Substitutions in a minibinder against a clostridial FCP1 homology domain

The target is an FCP1 homology domain-containing protein from Clostridia.

Target sequence: MKALFLDIDGVVCLHNEATGLNWGKGNDDFFDADCCRRLKEIIDITGCKIVLSSSWRLFPESIRLMFKQFKPYGITREDFLGKTPSLQDRGDEILAYIKKHPQIEKFVALDDEEYNSYAFPYGRLLLTKEESGITEMIKNKCIQMLI

Starting binder sequence: MELTREAREALRALARIARHLPVDLEELLESFIEVFPGDPEFVEVLEEILESGDEDEALRRALREIR

This is the structural model for those sequences.
């Protein structure tokens, strides 16, 4: 099985004016459309399962909101394998998940910040920029690493 | 303000929930405090927002300071 460890902020939910902190009635669609389409392409081409590694995994409300954001792109709960456990470092959380799920034979992590884990294989981390997320270049490299 | 990566991302998630879901912000803040008992700096931030008298403005201010 191929796994994609997915962060949300800086990957599909970008920091820009369209996703600003306006507390009034807002646009319900605030995930970046191109990033979400590229994520769908990664899933369709590679057959990977997503494991949620974001702090969004900690709250039922943020998980529900995430799936509401993904719905227009055909990304559903069936594309998800699970969510990482809570430890001190995200790299170690990802490794703990992999250890408990030996059916995972390949993985990539998509994230906009590096980890502090000494054990994490950083060649499997694809770093995004928080303002652009999953670019065409990031998408293509992610596919290459998961095929 | 110096929050952990997880606390910063949680604060951003809280803001998205509050903006995009029909939730009571005071109840949401209280639930986040219960999840993060091991991060006293983050709990202090959330308690200050809850006690501010203008939770929406206090939350917006906190989000600007972590950027």
């Amino acid at each position: 099985m191929k796994a994609l460890f997915l962060d949300i902020d800086g990957v599909v939910c970008l920091h820009n004016e369209a996703t600003g902190l306006n507390w009034g009635k807002g646009n319900d669609d605030f995930f970046d459309a191109d990033c979400c389409r590229r994520l769908k392409e990664i899933i369709d081409i590679t057959g990977c399962k997503i494991v949620l590694s974001s702090s969004w995994r900690l709250f039922p409300e943020s998980i529900r909101l995430m799936f509401k954001q993904f719905k227009p792109y055909g990304i559903t709960r069936e594309d998800f394998l699970g969510k990482t456990p809570s430890l001190q470092d995200r790299g170690d959380e990802i490794l703990a998940y992999i250890k408990k799920h030996p059916q995972i034979e390949k993985f990539v992590a998509l994230d906009d910040e590096e980890y502090n884990s000494y054990a994490f294989p950083y060649g499997r981390l694809l770093l995004t920029k928080e303002e652009s997320g999953i670019t065409e270049m990031i998408k293509n490299k992610c596919i290459q690493m998961l095929i | 303000m110096e929050l952990t990566r997880e606390a910063r991302e949680a604060l951003r998630a809280l803001a998205r929930i509050a903006r995009h879901l029909p939730v009571d912000l005071e109840e949401l803040l209280e639930s986040f405090i219960e999840v993060f008992p091991g991060d006293p700096e983050f709990v202090e931030v959330l308690e200050e927002i809850l006690e501010s008298g203008d939770e929406d403005e206090a939350l917006r201010r906190a989000l600007r300071e972590i950027r």

All structures and effects described here are computed, not measured, and come from comparing predicted interfaces.

What does E6K/I17V do to the starting binder, our first incumbent (the best design so far)? In the binder's first helix, E6 touches target S55 and L58 and sits near the like-charged E93, while I17 rests on target E61 and S62.

Prediction: The mutant is predicted to boost binding and becomes the incumbent. K6 forms a salt bridge with target E93 and hydrogen bonds to target S86 and the L87 backbone, while V17 keeps the old contacts. Turning repulsion into attraction probably helps, though neither substitution is tested alone.

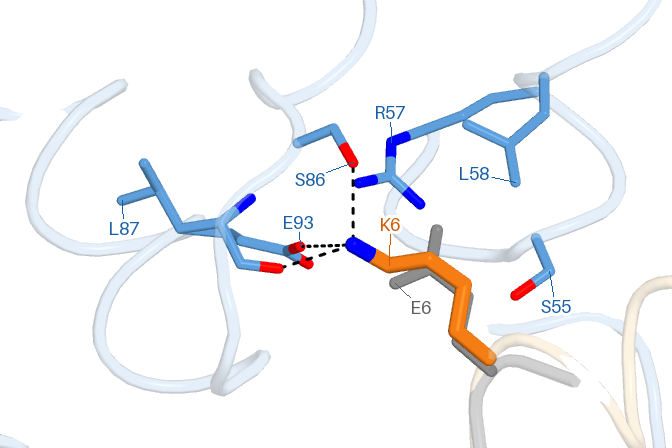
E6K beside target S55, R57, L58, S86, L87 and E93, with the old side chain gray, the new one orange and target residues blue. Dashes in these pictures mark polar contacts in a single prediction; the description keeps to bonds found in a majority of the models.

How does R19K/F36Y fare? Binder R19, in the first helix, lies against target W23, and binder F36, in the second, against target L58 and F59.

Prediction: These conservative substitutions are predicted to diminish binding, so the incumbent stays. The model cannot place the mutant reliably, which leaves the cause unknown.

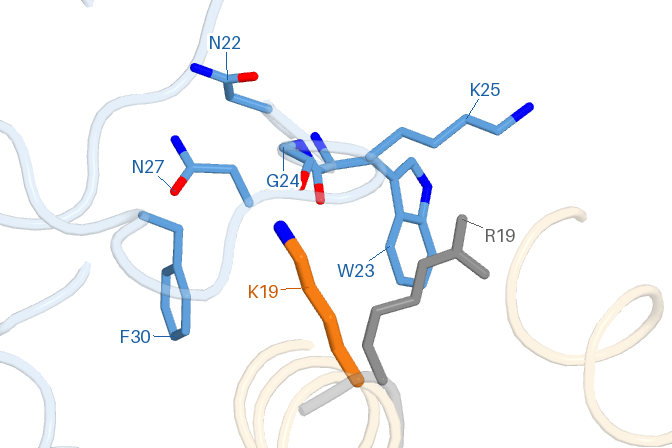
R19K, laid onto the earlier design's pose, near target N22, W23, G24 and K25.

What about R16Y/P37K? Binder R16, in the first helix, touches target F30 and W56 and hydrogen bonds to the target N22 backbone. Binder P37, in a loop, has no lasting contact.

Prediction: A large boost in binding is predicted, and both substitutions are carried forward. Y16 nestles among target C13, W23, F30 and W56, a largely aromatic pocket that should suit a ring. K37 stays off the target, so tyrosine is the likelier cause, although it is not isolated.

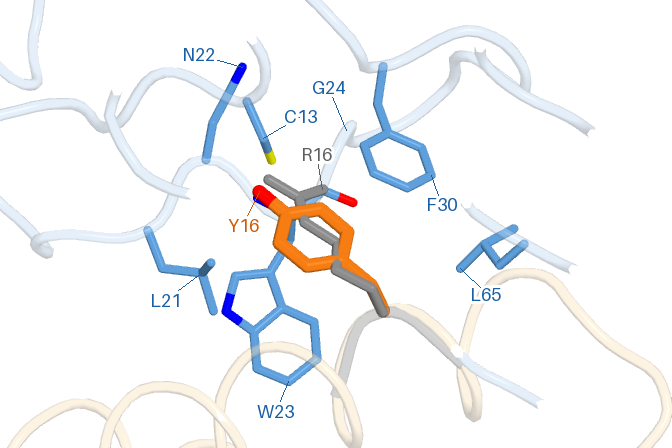
R16Y among target C13, W23, G24 and F30.

What follows from R19D/F32D? Binder R19 leans on target W23, and binder F32, in the second helix, on target F59.

Prediction: The pair is predicted to diminish binding and is dropped. D19 only grazes target N22 and W23. D32 still meets target F59 but brings a negative charge near target E61, which may be costly.

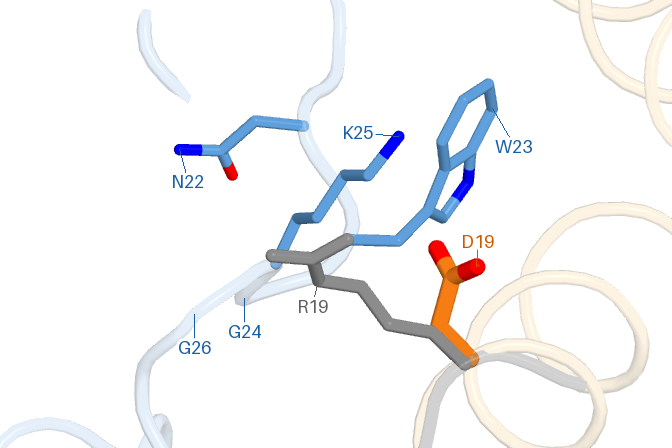
R19D near target N22, W23, G24 and K25.

Does H20Y matter? Binder H20, in the first helix, contacts target F30 and L65 and hydrogen bonds to the target W23 backbone.

Prediction: Predicted binding is essentially unchanged, and histidine stays. Y20 covers target W23, F30 and L65 and bonds to the target G24 backbone instead. Either ring seems able to do this job.

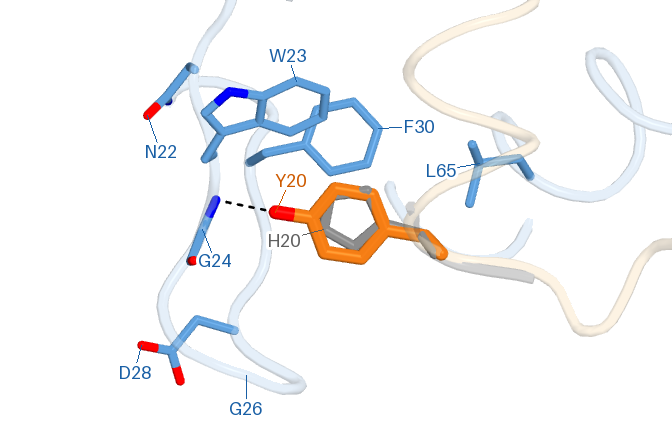
H20Y with target W23, G24, F30 and L65.

What is the effect of F32W/L63R? Binder F32 touches target F59, and binder L63, in the fourth helix, touches target W23.

Prediction: This mutant is expected to diminish binding and is set aside. W32 keeps the contact with target F59, but R63 merely brushes target L21 and W23. Losing a nonpolar partner for that tryptophan may be the cost, though the bulkier W32 could contribute.

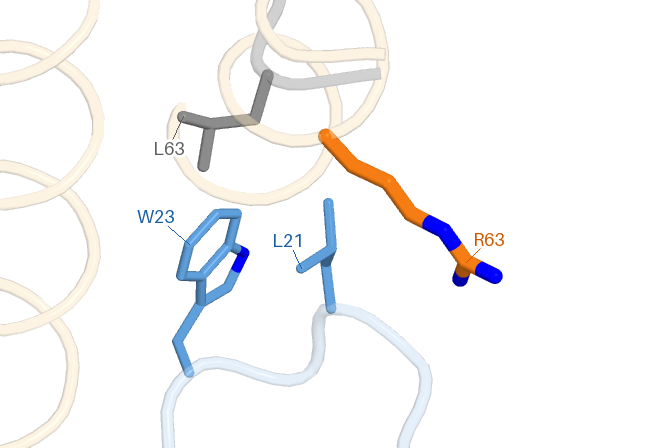
L63R beside target L21 and W23.

How does L21W compare? Binder L21, in the loop after the first helix, sits against target E61 and L65.

Prediction: Tryptophan is predicted to diminish binding, so leucine remains. W21 leaves those partners for target R64 and K68, suggesting that the ring is too large for the spot leucine fills.

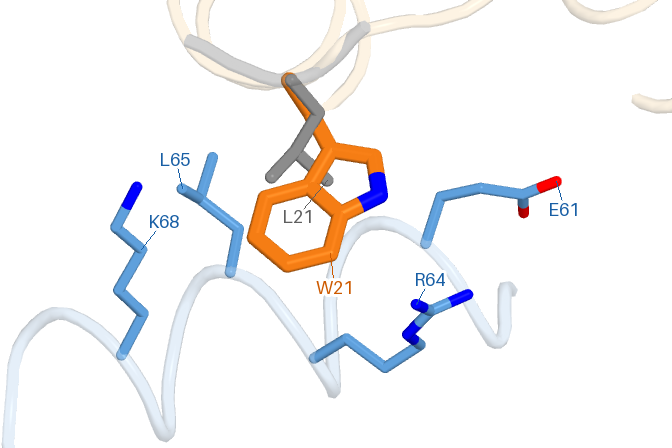
L21W with target E61, R64, L65 and K68.

What happens with R5H/E9Y, both in the first helix? Binder R5 forms salt bridges with target D7, D111, D112 and E113. Binder E9 lies near the same acidic cluster, pairing with target R90 and hydrogen bonding to target S55.

Prediction: Diminished binding is predicted, and the incumbent holds. H5 reaches only target E113, while Y9 touches target D9 and hydrogen bonds to target D112. These neutral contacts probably cannot replace the salt bridges lost at both positions.

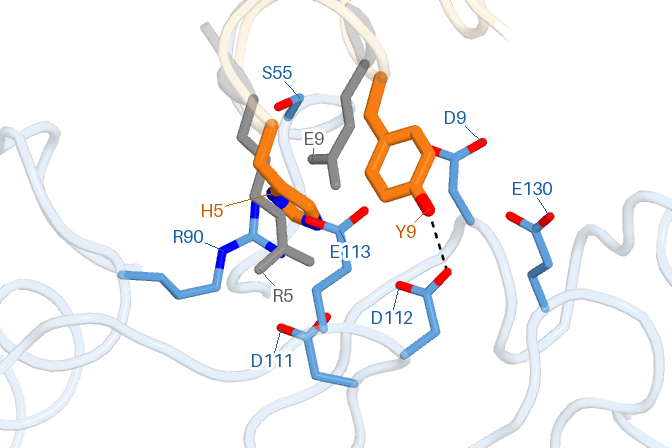
E9Y and R5H with target D9, S55, R90, D111, D112 and E113.

And R19N/F32H? Binder R19 rests on target W23, and binder F32 on target F59.

Prediction: Together they are predicted to boost binding, giving a new incumbent. N19 hydrogen bonds to the backbone of target N22 and W23 and touches target K25, while H32 still meets target F59. A short, neutral amide plausibly suits this exposed loop backbone, but H32 may share the credit.

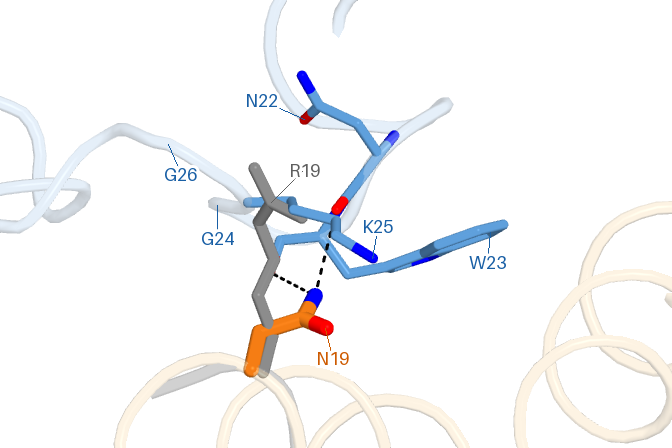
R19N beside target N22, W23, G24 and K25.

What does L28Q change? Binder L28, in the second helix, lies against target E61.

Prediction: Glutamine is predicted to boost binding and joins the incumbent. Q28 keeps the contact and adds a hydrogen bond to target E61, probably giving the carboxylate the polar partner that leucine cannot be. Elsewhere, binder R12 gains a salt bridge with target D9.

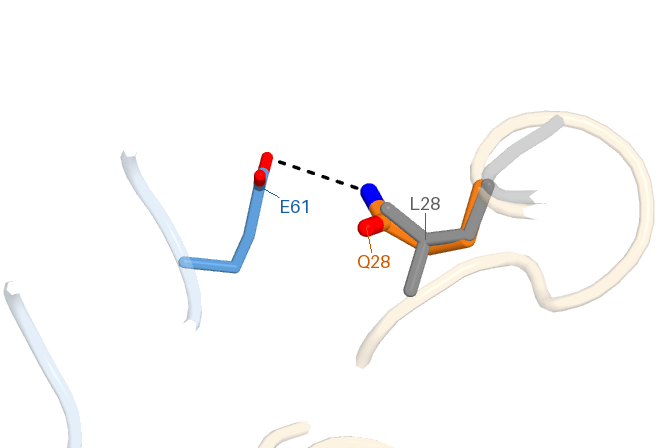
L28Q next to target E61.

What if K6E/V17I restores two starting residues? Binder K6 pairs with target E93 and bonds to target S86 and L87, while binder V17 touches target E61, S62 and L65.

Prediction: The reversal is predicted to diminish binding and is not kept. E6 forms salt bridges with target R57 and R90, but faces target E93 again and lacks lysine's bonds to target S86 and L87. I17 misses target L65. Either loss could matter.

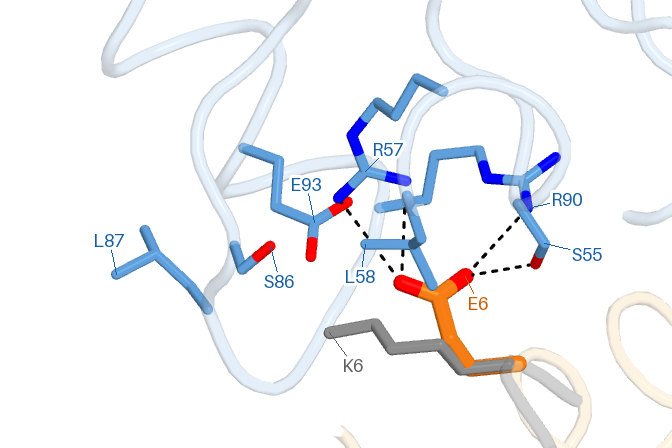
K6E among target S55, R57, S86, L87, R90 and E93.

How about R5D/R8K? Binder R5 engages the target's acidic cluster, and binder R8, a helical turn away, pairs with target E113.

Prediction: The model expects this pair to diminish binding, so both arginines stay. D5 sets its negative charge beside target E113, and K8 makes no stable contact. The lost charge pairing is the likely reason.

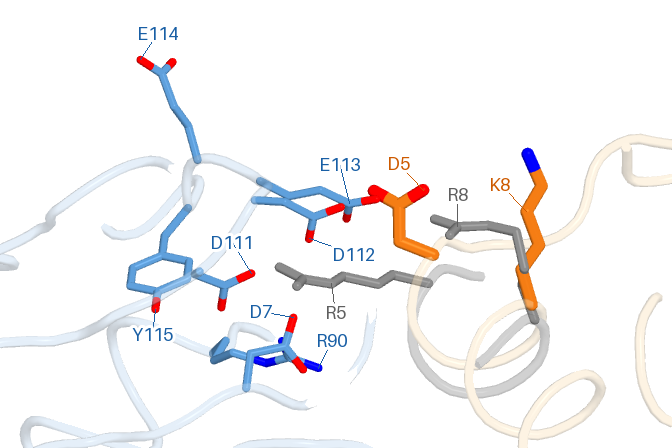
R5D and R8K near target D7, R90, D111, D112 and E113.

What does K6E/Q28L do? Binder K6 forms a salt bridge with target E93, and binder Q28 hydrogen bonds to target E61.

Prediction: These reversions are predicted to diminish binding and are discarded. E6 pairs with target R57 but sits near the like-charged E93, and L28 loses the hydrogen bond. Since position 28 mattered on its own earlier, this mutant cannot establish the role of position 6.

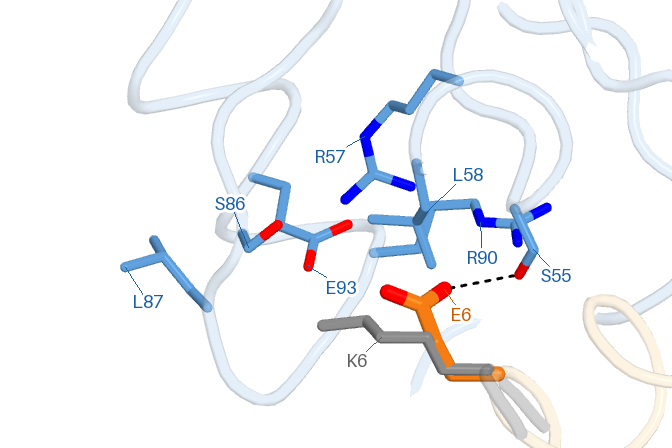
K6E with target S55, R57, L58, S86, L87 and E93.

Does V23A/S31P make a difference? Binder V23, in a loop, only skims target E61, and binder S31, in the second helix, only skims target F59.

Prediction: It is predicted to diminish binding greatly, and the incumbent stands. A23 remains marginal and P31 has no stable contact, which explains little. Proline may distort the helix, which would fit more distant losses such as the bond from binder E9 to target S55.

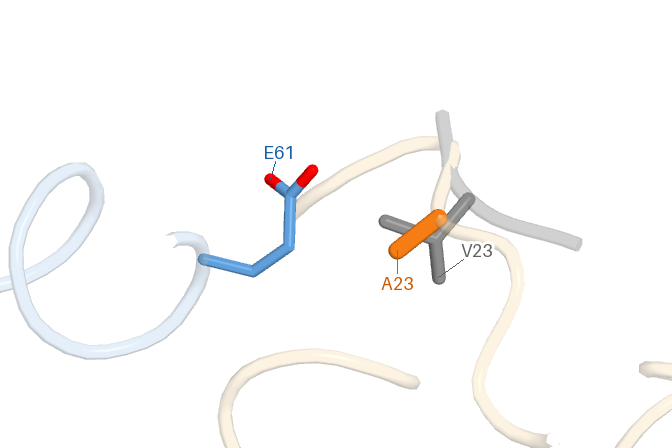
V23A near target E61.

What comes of E9R/H20R? Binder E9 bonds to target S55 and R90 despite its acidic neighbors on the target, and binder H20 contacts target G24, F30 and L65.

Prediction: Sharply diminished binding is predicted, so neither is kept. Yet R9 forms salt bridges with target D7, D112 and E113, and R20 forms one with target D28. The new contacts do not explain the drop. Perhaps the lost links to target S55 and R90 count for more, along with the broken pairing of binder R12 with target D9.

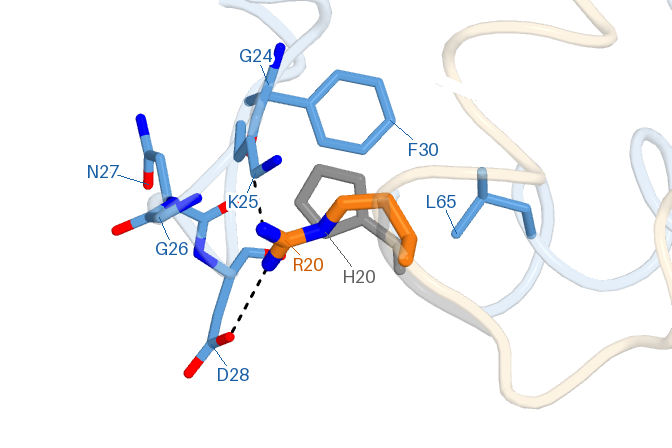
H20R with target G24, N27, D28, F30 and L65.

How does A10F/V35I perform? Binder A10, in the first helix, is only just in reach of target S55 and F59, while binder V35, in the second, rests on target F59.

Prediction: The mutant is predicted to diminish binding severely and is dropped. F10 meets target F59 and I35 shifts to target L58, but binder F36 loses both of those partners and binder K6 loses its backbone bond to target S55. The added bulk seems to crowd out existing contacts.

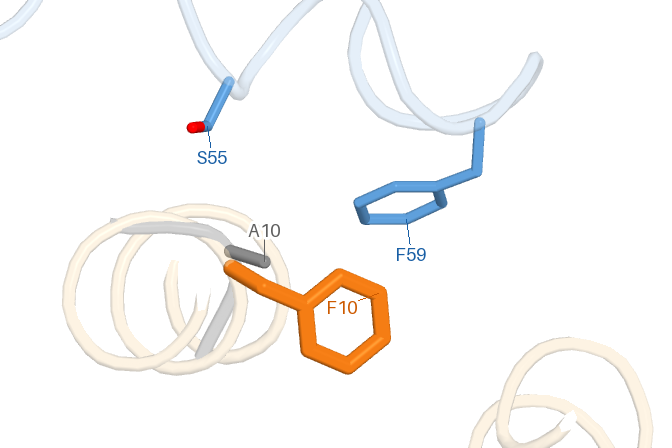
A10F beside target S55 and F59.

What results from E9A/Y16T? Binder E9 links to target S55 and R90, and binder Y16 sits among target C13, W23, G24, F30 and W56.

Prediction: This pair is expected to diminish binding greatly, leaving the incumbent in place. No trustworthy pose emerges. Shortening both side chains presumably removes polar anchoring and aromatic packing at once, and their shares cannot be separated.

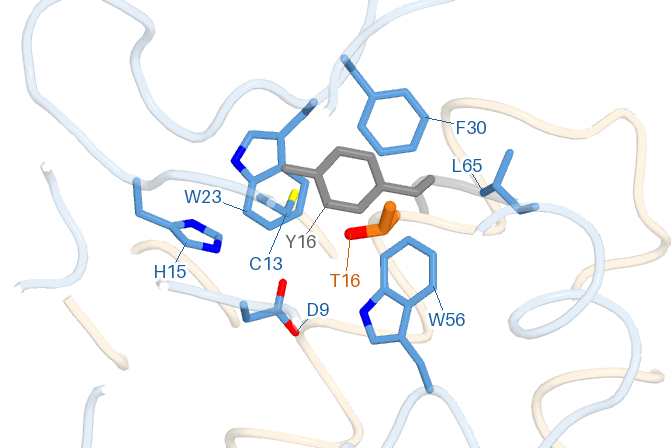
Y16T with target C13, W23, F30 and W56.

What about L63Y? Binder L63 lies against target W23.

Prediction: Binding is predicted to stay about level, and leucine is retained. Y63 also covers target W23, while binder Y16, N19 and H20 each lose a contact with that target loop. The larger ring apparently brings no net benefit.

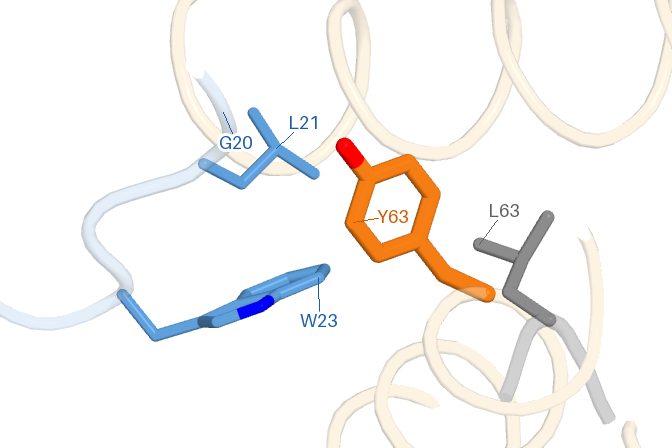
L63Y beside target G20, L21 and W23.

What does Q28N/L63I bring? Binder Q28 hydrogen bonds to target E61, and binder L63 touches target W23.

Prediction: The substitutions are predicted to diminish binding and are not adopted. I63 keeps its contact, but N28 hardly reaches target E61. Asparagine is probably too short for the hydrogen bond, though isoleucine cannot be ruled out as a cause.

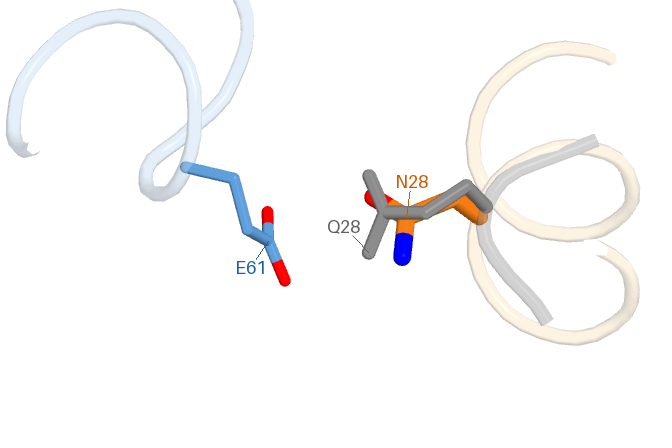
Q28N near target E61.

The best design overall carries E6K/R16Y/I17V/R19N/L28Q/F32H/P37K. It has a confidently modelled interface and is predicted to boost binding greatly over the starting binder.

Final binder sequence: MELTRKAREALRALAYVANHLPVDLEEQLESHIEVFKGDPEFVEVLEEILESGDEDEALRRALREIR

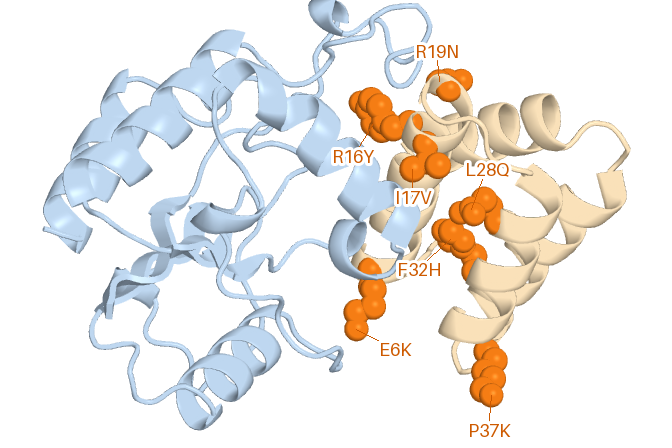
The whole final complex, with the target pale blue, the binder pale orange and side chains that differ from the start as orange spheres.

The predictions favor a binder whose first helix carries most of the interface. At its polar end, they favor arginines at binder positions 5 and 8 for the acidic cluster around target E113, lysine at 6 for target E93, and glutamate at 9 for target S55 and R90. Farther along, they favor tyrosine at 16 among target W23, F30 and W56, valine at 17, asparagine at 19 for the target's loop backbone, and histidine or tyrosine at 20.

Beyond that helix, the predictions favor leucine at binder position 21, glutamine at 28 to reach target E61, H32, V35 and F36 around target F59, and leucine or tyrosine at 63 against target W23. They disfavor tryptophan at 21 and, on evidence from paired substitutions only, extra bulk at 10 and 35, proline within the second helix, acids at 5 and 32, and arginine at 9, 20 and 63. Extra salt bridges alone do not guarantee stronger predicted binding.